A binder at this site has to cover exposed hydrophobic side chains on several helices while also satisfying the polar and charged groups between them. The target is the AraC/XylS-type helix-turn-helix domain of the Escherichia coli urease operon transcriptional activator, and the starting design is a 92-residue minibinder. All structures and binding effects here are computed, not measured.

Target sequence: QAITHLITQEPQKKWHLDDVAKALFTTPSTLRRHLNREGVSFRQLLLDVRMGMALNYLTFSNYSVFQISHRCGFGSNAYFCDVFKRKYNMTPSQFRLQ

Starting binder sequence: DDEIEIIEFKNEKYKKVTFKQEVRILKAADKIVKKASKKFGEKLKLLGLHFTPGGGYNIVYRIEDPKSPELNEKIKKEIEKDLKKAAKKILQ

Predicted structure:
């Protein structure tokens, strides 16, 4: 919960596990152990949070795919589209046309 | 100052949720957050939904300039109750 809260406040930040551990006043190994109990890596959690925000924008806003990739911290439109397609078997543009 | 709230909804009888079901839950969450916004007179905005590997969901929303922590908790419990009903119907 605390990790999701931090990421959501600054989705564009280049989050690394060490940054989150520092913000939560804990160590990376303690945090990694907690995430392992939850069955998720930090990288996957970060991606899942960003994807959830992106799907929300795709569904409810008029932001372009480019704007969404930037606002959610994906770094590039091409990367965002690639990850979205891997997860959902369609591009963000295809999703919107439905 | 705005406050971010997270509702973790756990599914006790886990199957992988389809993308179609995920979108239906997201749309239901939007309606539920808007309904709560109107009912309690607070400015609420859905920020996103993502699921966890265990078959649960995080629903994330924002409260703009909240009046009190007690009201925030009351709103959260109402949204959680309504989400459980909607998700149960969608995930059948």
């Amino acid at each position: 919960q605390a990790i999701t809260h931090l990421i959501t406040q600054e989705p564009q930040k280049k989050w690394h596990l060490d940054d989150v551990a520092k913000a939560l006043f804990t160590t990376p190994s303690t945090l990694r152990r907690h995430l392992n109990r939850e069955g998720v890596s930090f990288r996957q959690l970060l991606l899942d949070v960003r994807m959830g925000m992106a799907l929300n924008y795709l569904t409810f806003s008029n932001y372009s795919v480019f704007q969404i990739s930037h606002r959610c911290g994906f770094g590039s439109n091409a990367y965002f589209c690639d990850v979205f397609k891997r997860k959902y078997n369609m591009t963000p543009s295809q999703f919107r046309l439905q | 100052d705005d406050e971010i709230e997270i509702i973790e909804f756990k599914n006790e009888k886990y199957k992988k949720v389809t993308f179609k079901q995920e979108v239906r839950i997201l749309k239901a969450a939007d309606k539920i957050v808007k309904k709560a916004s109107k009912k309690f007179g607070e400015k609420l905005k859905l920020l996103g939904l993502h699921f966890t590997p265990g078959g649960g969901y995080n629903i994330v929303y924002r409260i703009e300039d909240p009046k009190s922590p007690e009201l925030n908790e009351k709103i959260k419990k109402e949204i959680e109750k309504d989400l459980k009903k909607a998700a149960k119907k969608i995930l059948q």

Edited residues always belong to the binder. Each mutant is compared with the parent sequence, meaning the best design so far.

## Mutant 1

The edits are Ile6 to Gln, Val23 to Met and Asp30 to Ile. Ile6, on strand 1, touches target Gln1, Thr4 and His5, while Val23 and Asp30, on helix 1, meet target Phe95 and Phe60 respectively. The prediction is a large loss for binding, so the parent stays. The mutant cannot be placed reliably on the target, leaving the cause unresolved.

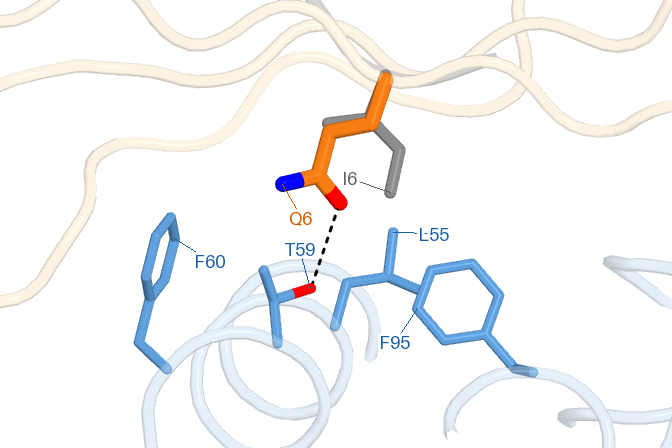
Ile6 to Gln, with the old binder overlaid on the new pose (old side chain gray, new orange, target Leu55, Thr59, Phe60 and Phe95 blue). Each close-up shows one of several predicted models, with close polar atoms joined by dashes; a bond that most other predictions lack is treated as absent in the text.

## Mutant 2

Phe19 to Leu alters a helix 1 residue lying against target Leu55, Tyr88, Met90 and Phe95, and His50 to Tyr alters a strand 2 residue on target Asp48 and Val49. The pair is predicted to make the binder far less potent and is dropped. Leu19 keeps the same partners, but Tyr50 moves to target Thr4, Thr8, Gly52 and Met53. Binder Ile4 loses its backbone hydrogen bond to target His5, suggesting an unfavorable shift in pose.

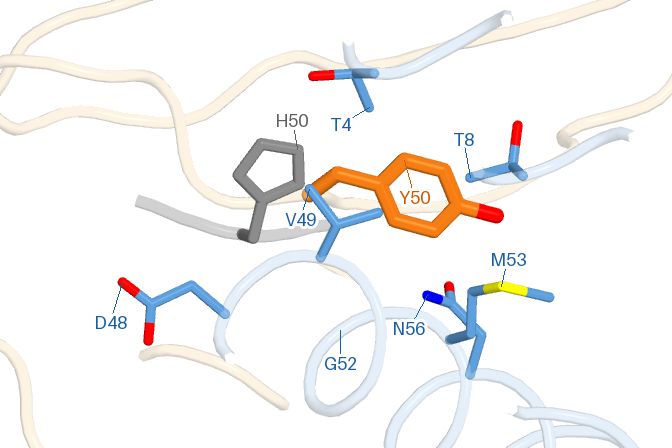
His50 to Tyr, with target Thr4, Thr8, Asp48, Val49, Gly52 and Met53.

## Mutant 3

Ile6 to Thr and Phe19 to Tyr accompany Lys27 to Leu and Leu47 to Val. Lys27 rests on target Thr59 and Phe60, and Leu47 has a backbone hydrogen bond to target Asn56. Computed affinity falls sharply, and the parent stays. Val47 keeps that bond, but Thr6 loses target Thr4 and His5, Leu27 loses target Thr59, and Tyr19 trades target Leu55 and Phe95 for a hydrogen bond to Gln98. Reduced nonpolar packing may be responsible.

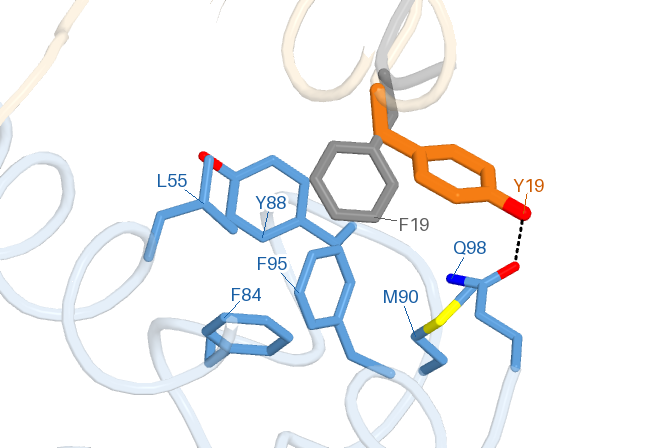
Phe19 to Tyr, with target Leu55, Tyr88, Met90, Phe95 and Gln98.

## Mutant 4

Ile6 to Val shortens the side chain facing target Gln1, Thr4 and His5. The mutant is expected to outperform the parent sequence and replaces it. Val6 keeps these partners and adds a backbone hydrogen bond to target Gln1. Binder Lys10 gains a salt bridge with target Glu38, and binder Val60 reaches target Thr8. The smaller, still β-branched residue probably lets the strand settle closer.

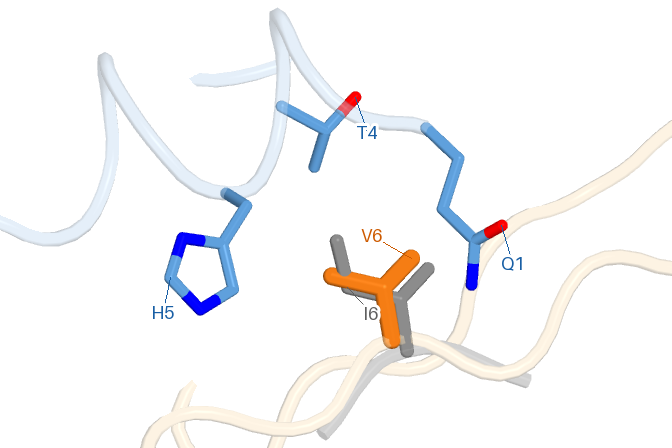
Ile6 to Val, with target Gln1, Thr4 and His5.

## Mutant 5

Phe19 to Leu, at the target's Leu55, Tyr88, Met90 and Phe95 patch, is paired with Ser37 to Ala, outside the interface. This is a predicted gain for binding, and both edits carry forward. Leu19 covers the same patch, and binder Lys27 gains contact with target Phe60. Leucine may fit more easily, or alanine may stabilize helix 1; the effects are not separated.

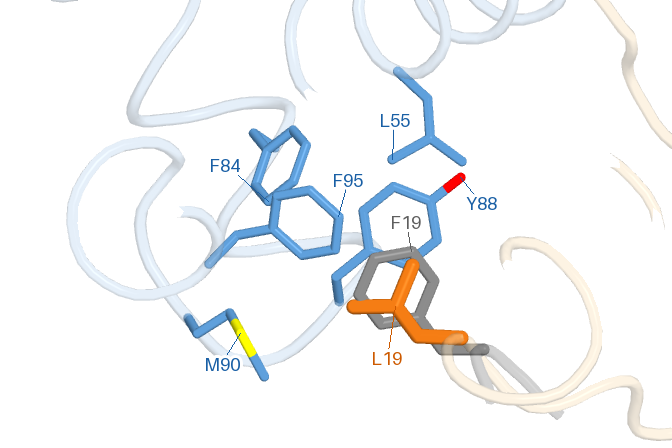
Phe19 to Leu, with target Leu55, Phe84, Tyr88, Met90 and Phe95.

## Mutant 6

Leu49 to Thr changes a strand 2 residue that only grazes target Gly52. The modelled binder is about equally potent, so the parent stays. Thr49 is just as peripheral, which may explain the tolerance.

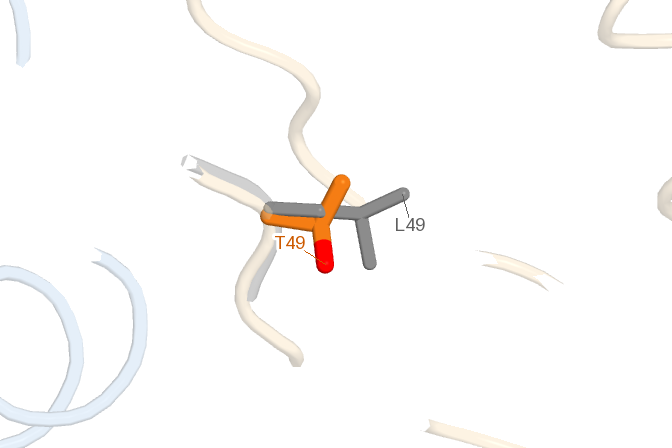
Leu49 to Thr, with no target residue near enough to draw.

## Mutant 7

The edits are Glu22 to Asn, Asp30 to Glu, His50 to Tyr and Pro53 to Lys. Glu22 hydrogen-bonds to target Tyr88, Asp30 meets target Phe60, His50 covers target Asp48 and Val49, and Pro53, in a loop, touches target Val40. The mutant shows a computed loss in affinity and is discarded. Asn22 and Glu30 retain their partners and Tyr50 adds target Thr4 and Leu45, but Lys53 leaves target Val40. Losing proline's packing could contribute, though no edit is isolated.

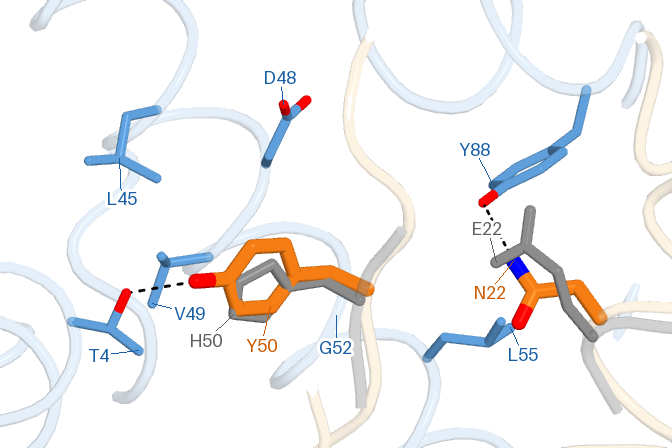
His50 to Tyr and Glu22 to Asn, with target Thr4, Leu45, Asp48, Val49, Leu55 and Tyr88.

## Mutant 8

Lys16 to Thr and Gly54 to Ser alter loop residues without stable contacts. Asp30 to Asn faces target Phe60, and Val60 to Met, on strand 3, faces target Thr8. The parent sequence is predicted to be outperformed, and all four edits are kept. Asn30 stays on target Phe60, while Met60 spans target Thr4 and Thr8. Its longer, flexible side chain plausibly covers more threonine surface, although the other edits may share the credit.

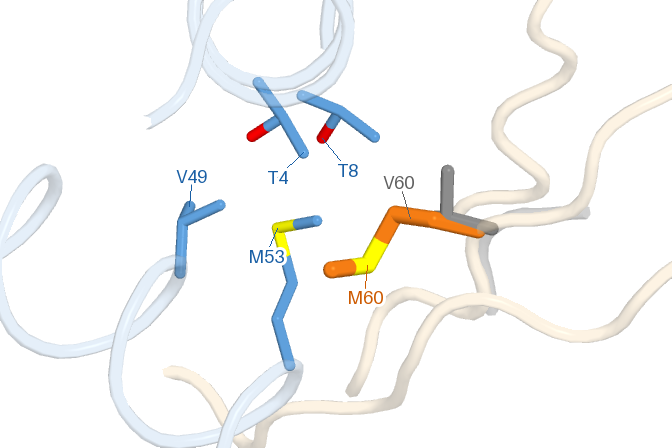
Val60 to Met, with target Thr4, Thr8, Val49 and Met53.

## Mutant 9

This mutant combines Leu19 to Trp, Lys27 to His, His50 to Phe and Met60 to Gln, at positions touching the target around Tyr88, Phe60, Val49 and Thr8 respectively. Predicted binding hardly changes, and the parent stays. Phe50 adds target Thr4 and Leu45, and Gln60 hydrogen-bonds to target Thr8. However, Trp19 exchanges target Leu55 for Gln98, and binder Pro53 leaves target Val40, so gains and losses may cancel.

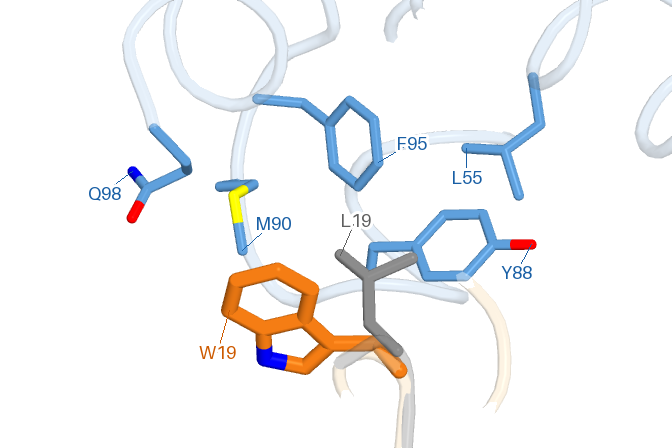
Leu19 to Trp, with target Leu55, Tyr88, Met90, Phe95 and Gln98.

## Mutant 10

Thr52 to Ser removes a methyl group from a strand 2 residue with no persistent target partner. Expected potency is about the same, and the edit is not kept. Ser52 also stays clear of the target. Binder Ser54 gains a hydrogen bond to target Glu38, perhaps worth little in competition with water.

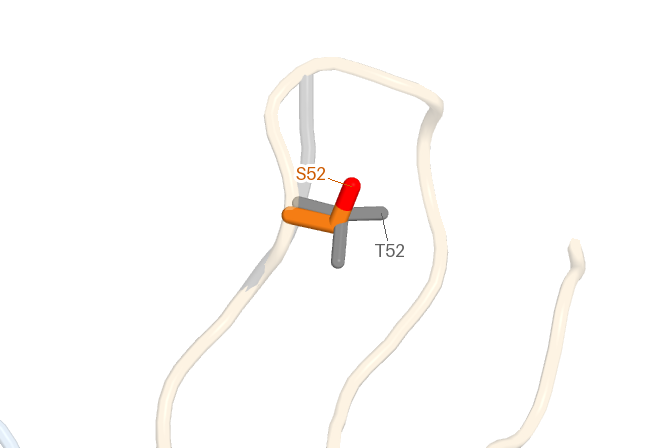
Thr52 to Ser, with no target residue within drawing range.

## Mutant 11

Lys10 to Arg joins His50 to Tyr and Thr52 to Ser. In the parent sequence, Lys10 only brushes target Glu38, and His50 lies on target Asp48 and Val49. Computed affinity rises slightly, and all three edits carry forward. Arg10 forms a salt bridge with target Glu38, while Tyr50 keeps the old contacts, reaches target Leu45 and hydrogen-bonds to target Thr4. Since Ser52 alone is neutral, arginine, tyrosine or both probably supply the gain.

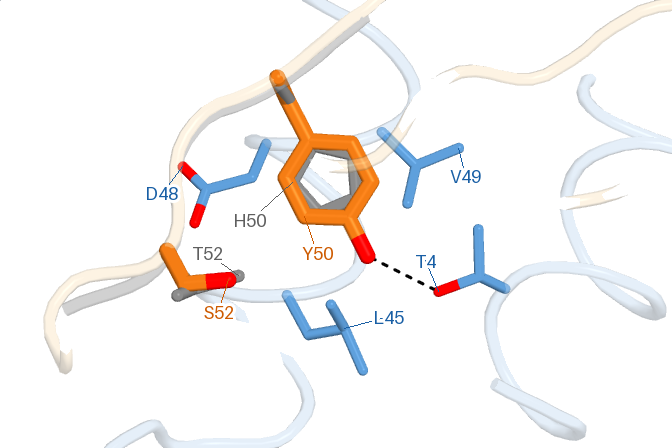
His50 to Tyr and Thr52 to Ser, with target Thr4, Leu45, Asp48 and Val49.

## Mutant 12

The edits are Glu5 to Gln, Glu22 to His, Ser52 to Thr and Pro53 to Lys. Of these, only Glu22 (on target Leu55 and Tyr88) and Pro53 (on target Val40) make lasting contacts. The parent sequence is matched in predicted binding and stays. His22 loses target Tyr88, and Lys53 merely skims target Gly39, suggesting that the old interactions are dispensable here.

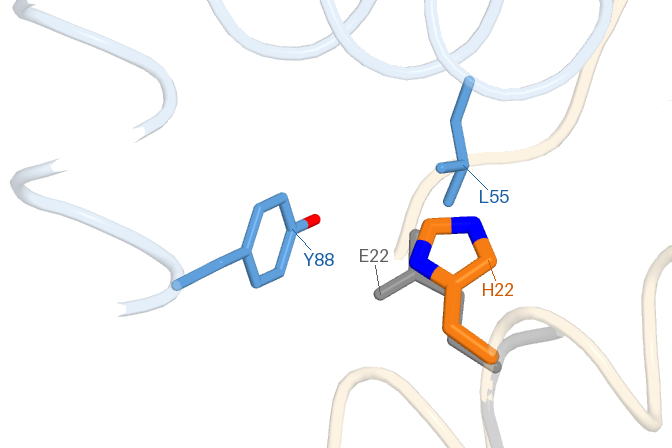
Glu22 to His, with target Leu55 and Tyr88.

## Mutant 13

Glu22 to His and Pro53 to Lys again replace partners of target Tyr88 and Val40, now with Arg24 to Lys and Lys43 to Pro outside the interface. The set is neutral for modelled binding and is not kept. His22 touches only target Leu55, and Lys53 lies against target Gln44. Both positions again appear tolerant.

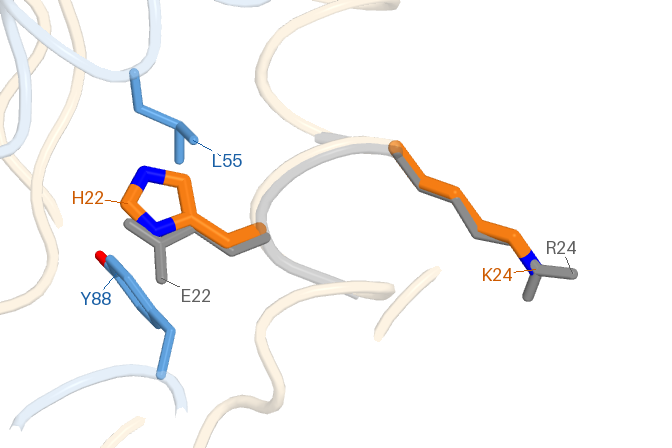
Glu22 to His and Arg24 to Lys, with target Leu55 and Tyr88.

## Mutant 14

Gly48 to Thr and Leu49 to Asp alter strand 2 where it passes lightly over target Gly52, Met53 and Asn56. The pair is predicted to render the binder far less potent and is dropped. Thr48 hydrogen-bonds to the backbone of target Gly52 and Met53, but binder Val6 and Glu22 lose target Thr4 and Leu55 respectively. Added bulk may displace the sheet, or Asp49 may bring an uncompensated charge to the interface.

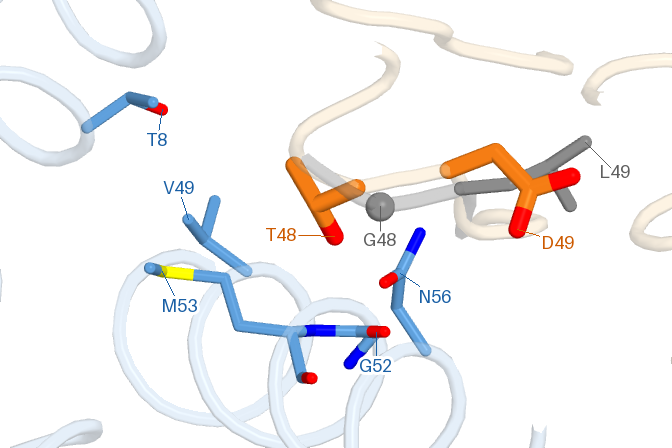
Gly48 to Thr and Leu49 to Asp, with target Gly52, Met53 and Asn56.

## Mutant 15

Leu19 to Phe and Asn30 to Glu change residues on the target's Tyr88 patch and Phe60, while Ile59 to Met changes a noncontacting strand 3 residue. The computed loss in affinity is large, and the parent stays. No reliable bound arrangement emerges, so contacts cannot explain the result.

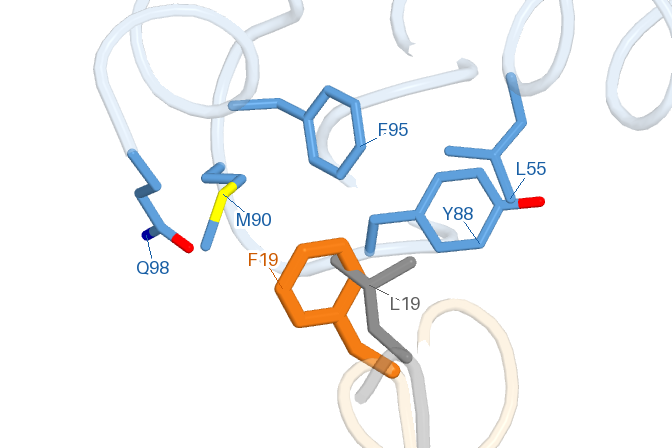
Leu19 to Phe, with target Leu55, Tyr88, Met90, Phe95 and Gln98.

## Mutant 16

The edits are Ile4 to Asn, Val6 to Ser and Leu19 to Trp. Ile4 covers target His5, Thr8 and Gln9, Val6 covers target Gln1, Thr4 and His5, and Leu19 occupies the hydrophobic patch. The parent sequence is expected to remain the better binder and is retained. Asn4 and Ser6 hydrogen-bond to target Thr8 and Gln1 but pack less extensively, and Trp19 again misses target Leu55. The polar bonds apparently do not repay the lost packing.

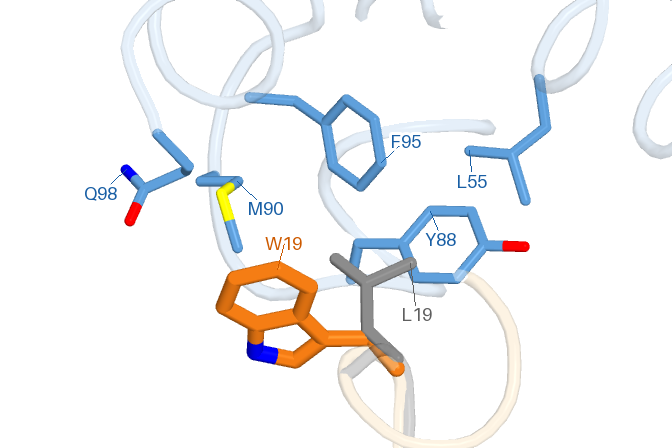
Leu19 to Trp, with target Leu55, Tyr88, Met90, Phe95 and Gln98.

## Mutant 17

Leu19 to Phe and Glu22 to His, both beside target Leu55 and Tyr88, accompany the noncontacting Glu5 to Gln and Lys43 to Pro. Predicted binding is essentially unchanged, and the parent stays. Phe19 keeps leucine's partners, while His22 loses target Tyr88. Phenylalanine thus seems acceptable here and is unlikely to explain mutant 15 by itself.

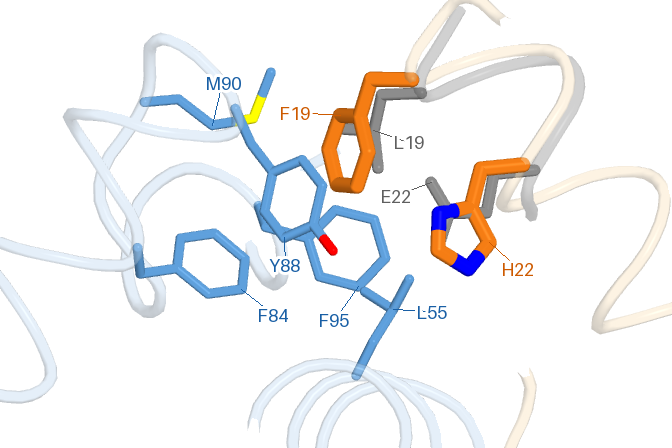
Leu19 to Phe and Glu22 to His, with target Leu55, Tyr88, Met90 and Phe95.

## Final design and site preferences

The best design is mutant 11, which includes the edits of mutants 4, 5 and 8 and is predicted to bind far better than the start.

Final sequence: DDEIEVIEFRNEKYKTVTLKQEVRILKAANKIVKKAAKKFGEKLKLLGLYFSPSGGYNIMYRIEDPKSPELNEKIKKEIEKDLKKAAKKILQ

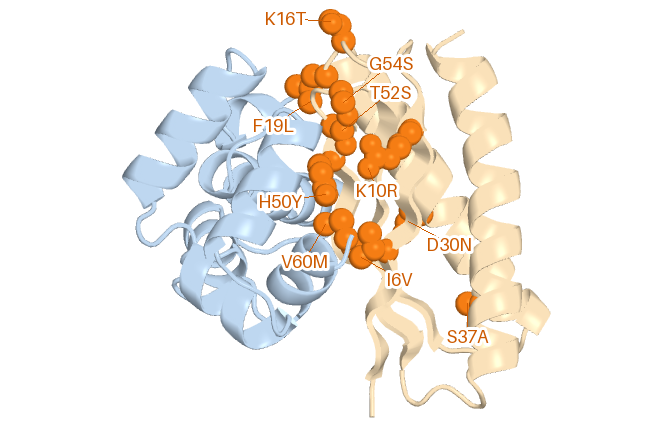
The final complex, with the target pale blue, the binder pale orange and side chains changed from the start as orange spheres.

The predictions favor nonpolar binder side chains against the target's N-terminal helix: Ile4, a compact Val6 and a longer Met60. On binder helix 1, they favor leucine at position 19 for the target's Leu55, Tyr88, Met90 and Phe95 patch, with phenylalanine sometimes tolerated, and binder Leu26 and Lys27 covering target Thr59 and Phe60. The preferred model also has backbone hydrogen bonds from binder Leu46 and Leu47 to target Asn56. Binder Arg10 opposite target Glu38 and binder Tyr50 beside target Thr4 accompany a small predicted gain, although that tyrosine also appears in losing combinations.

Binder positions 22, 52 and 53 seem more permissive. The predictions disfavor combinations that make binder positions 4 and 6 polar, or that enlarge Gly48 while placing a charge at position 49, even when new hydrogen bonds form.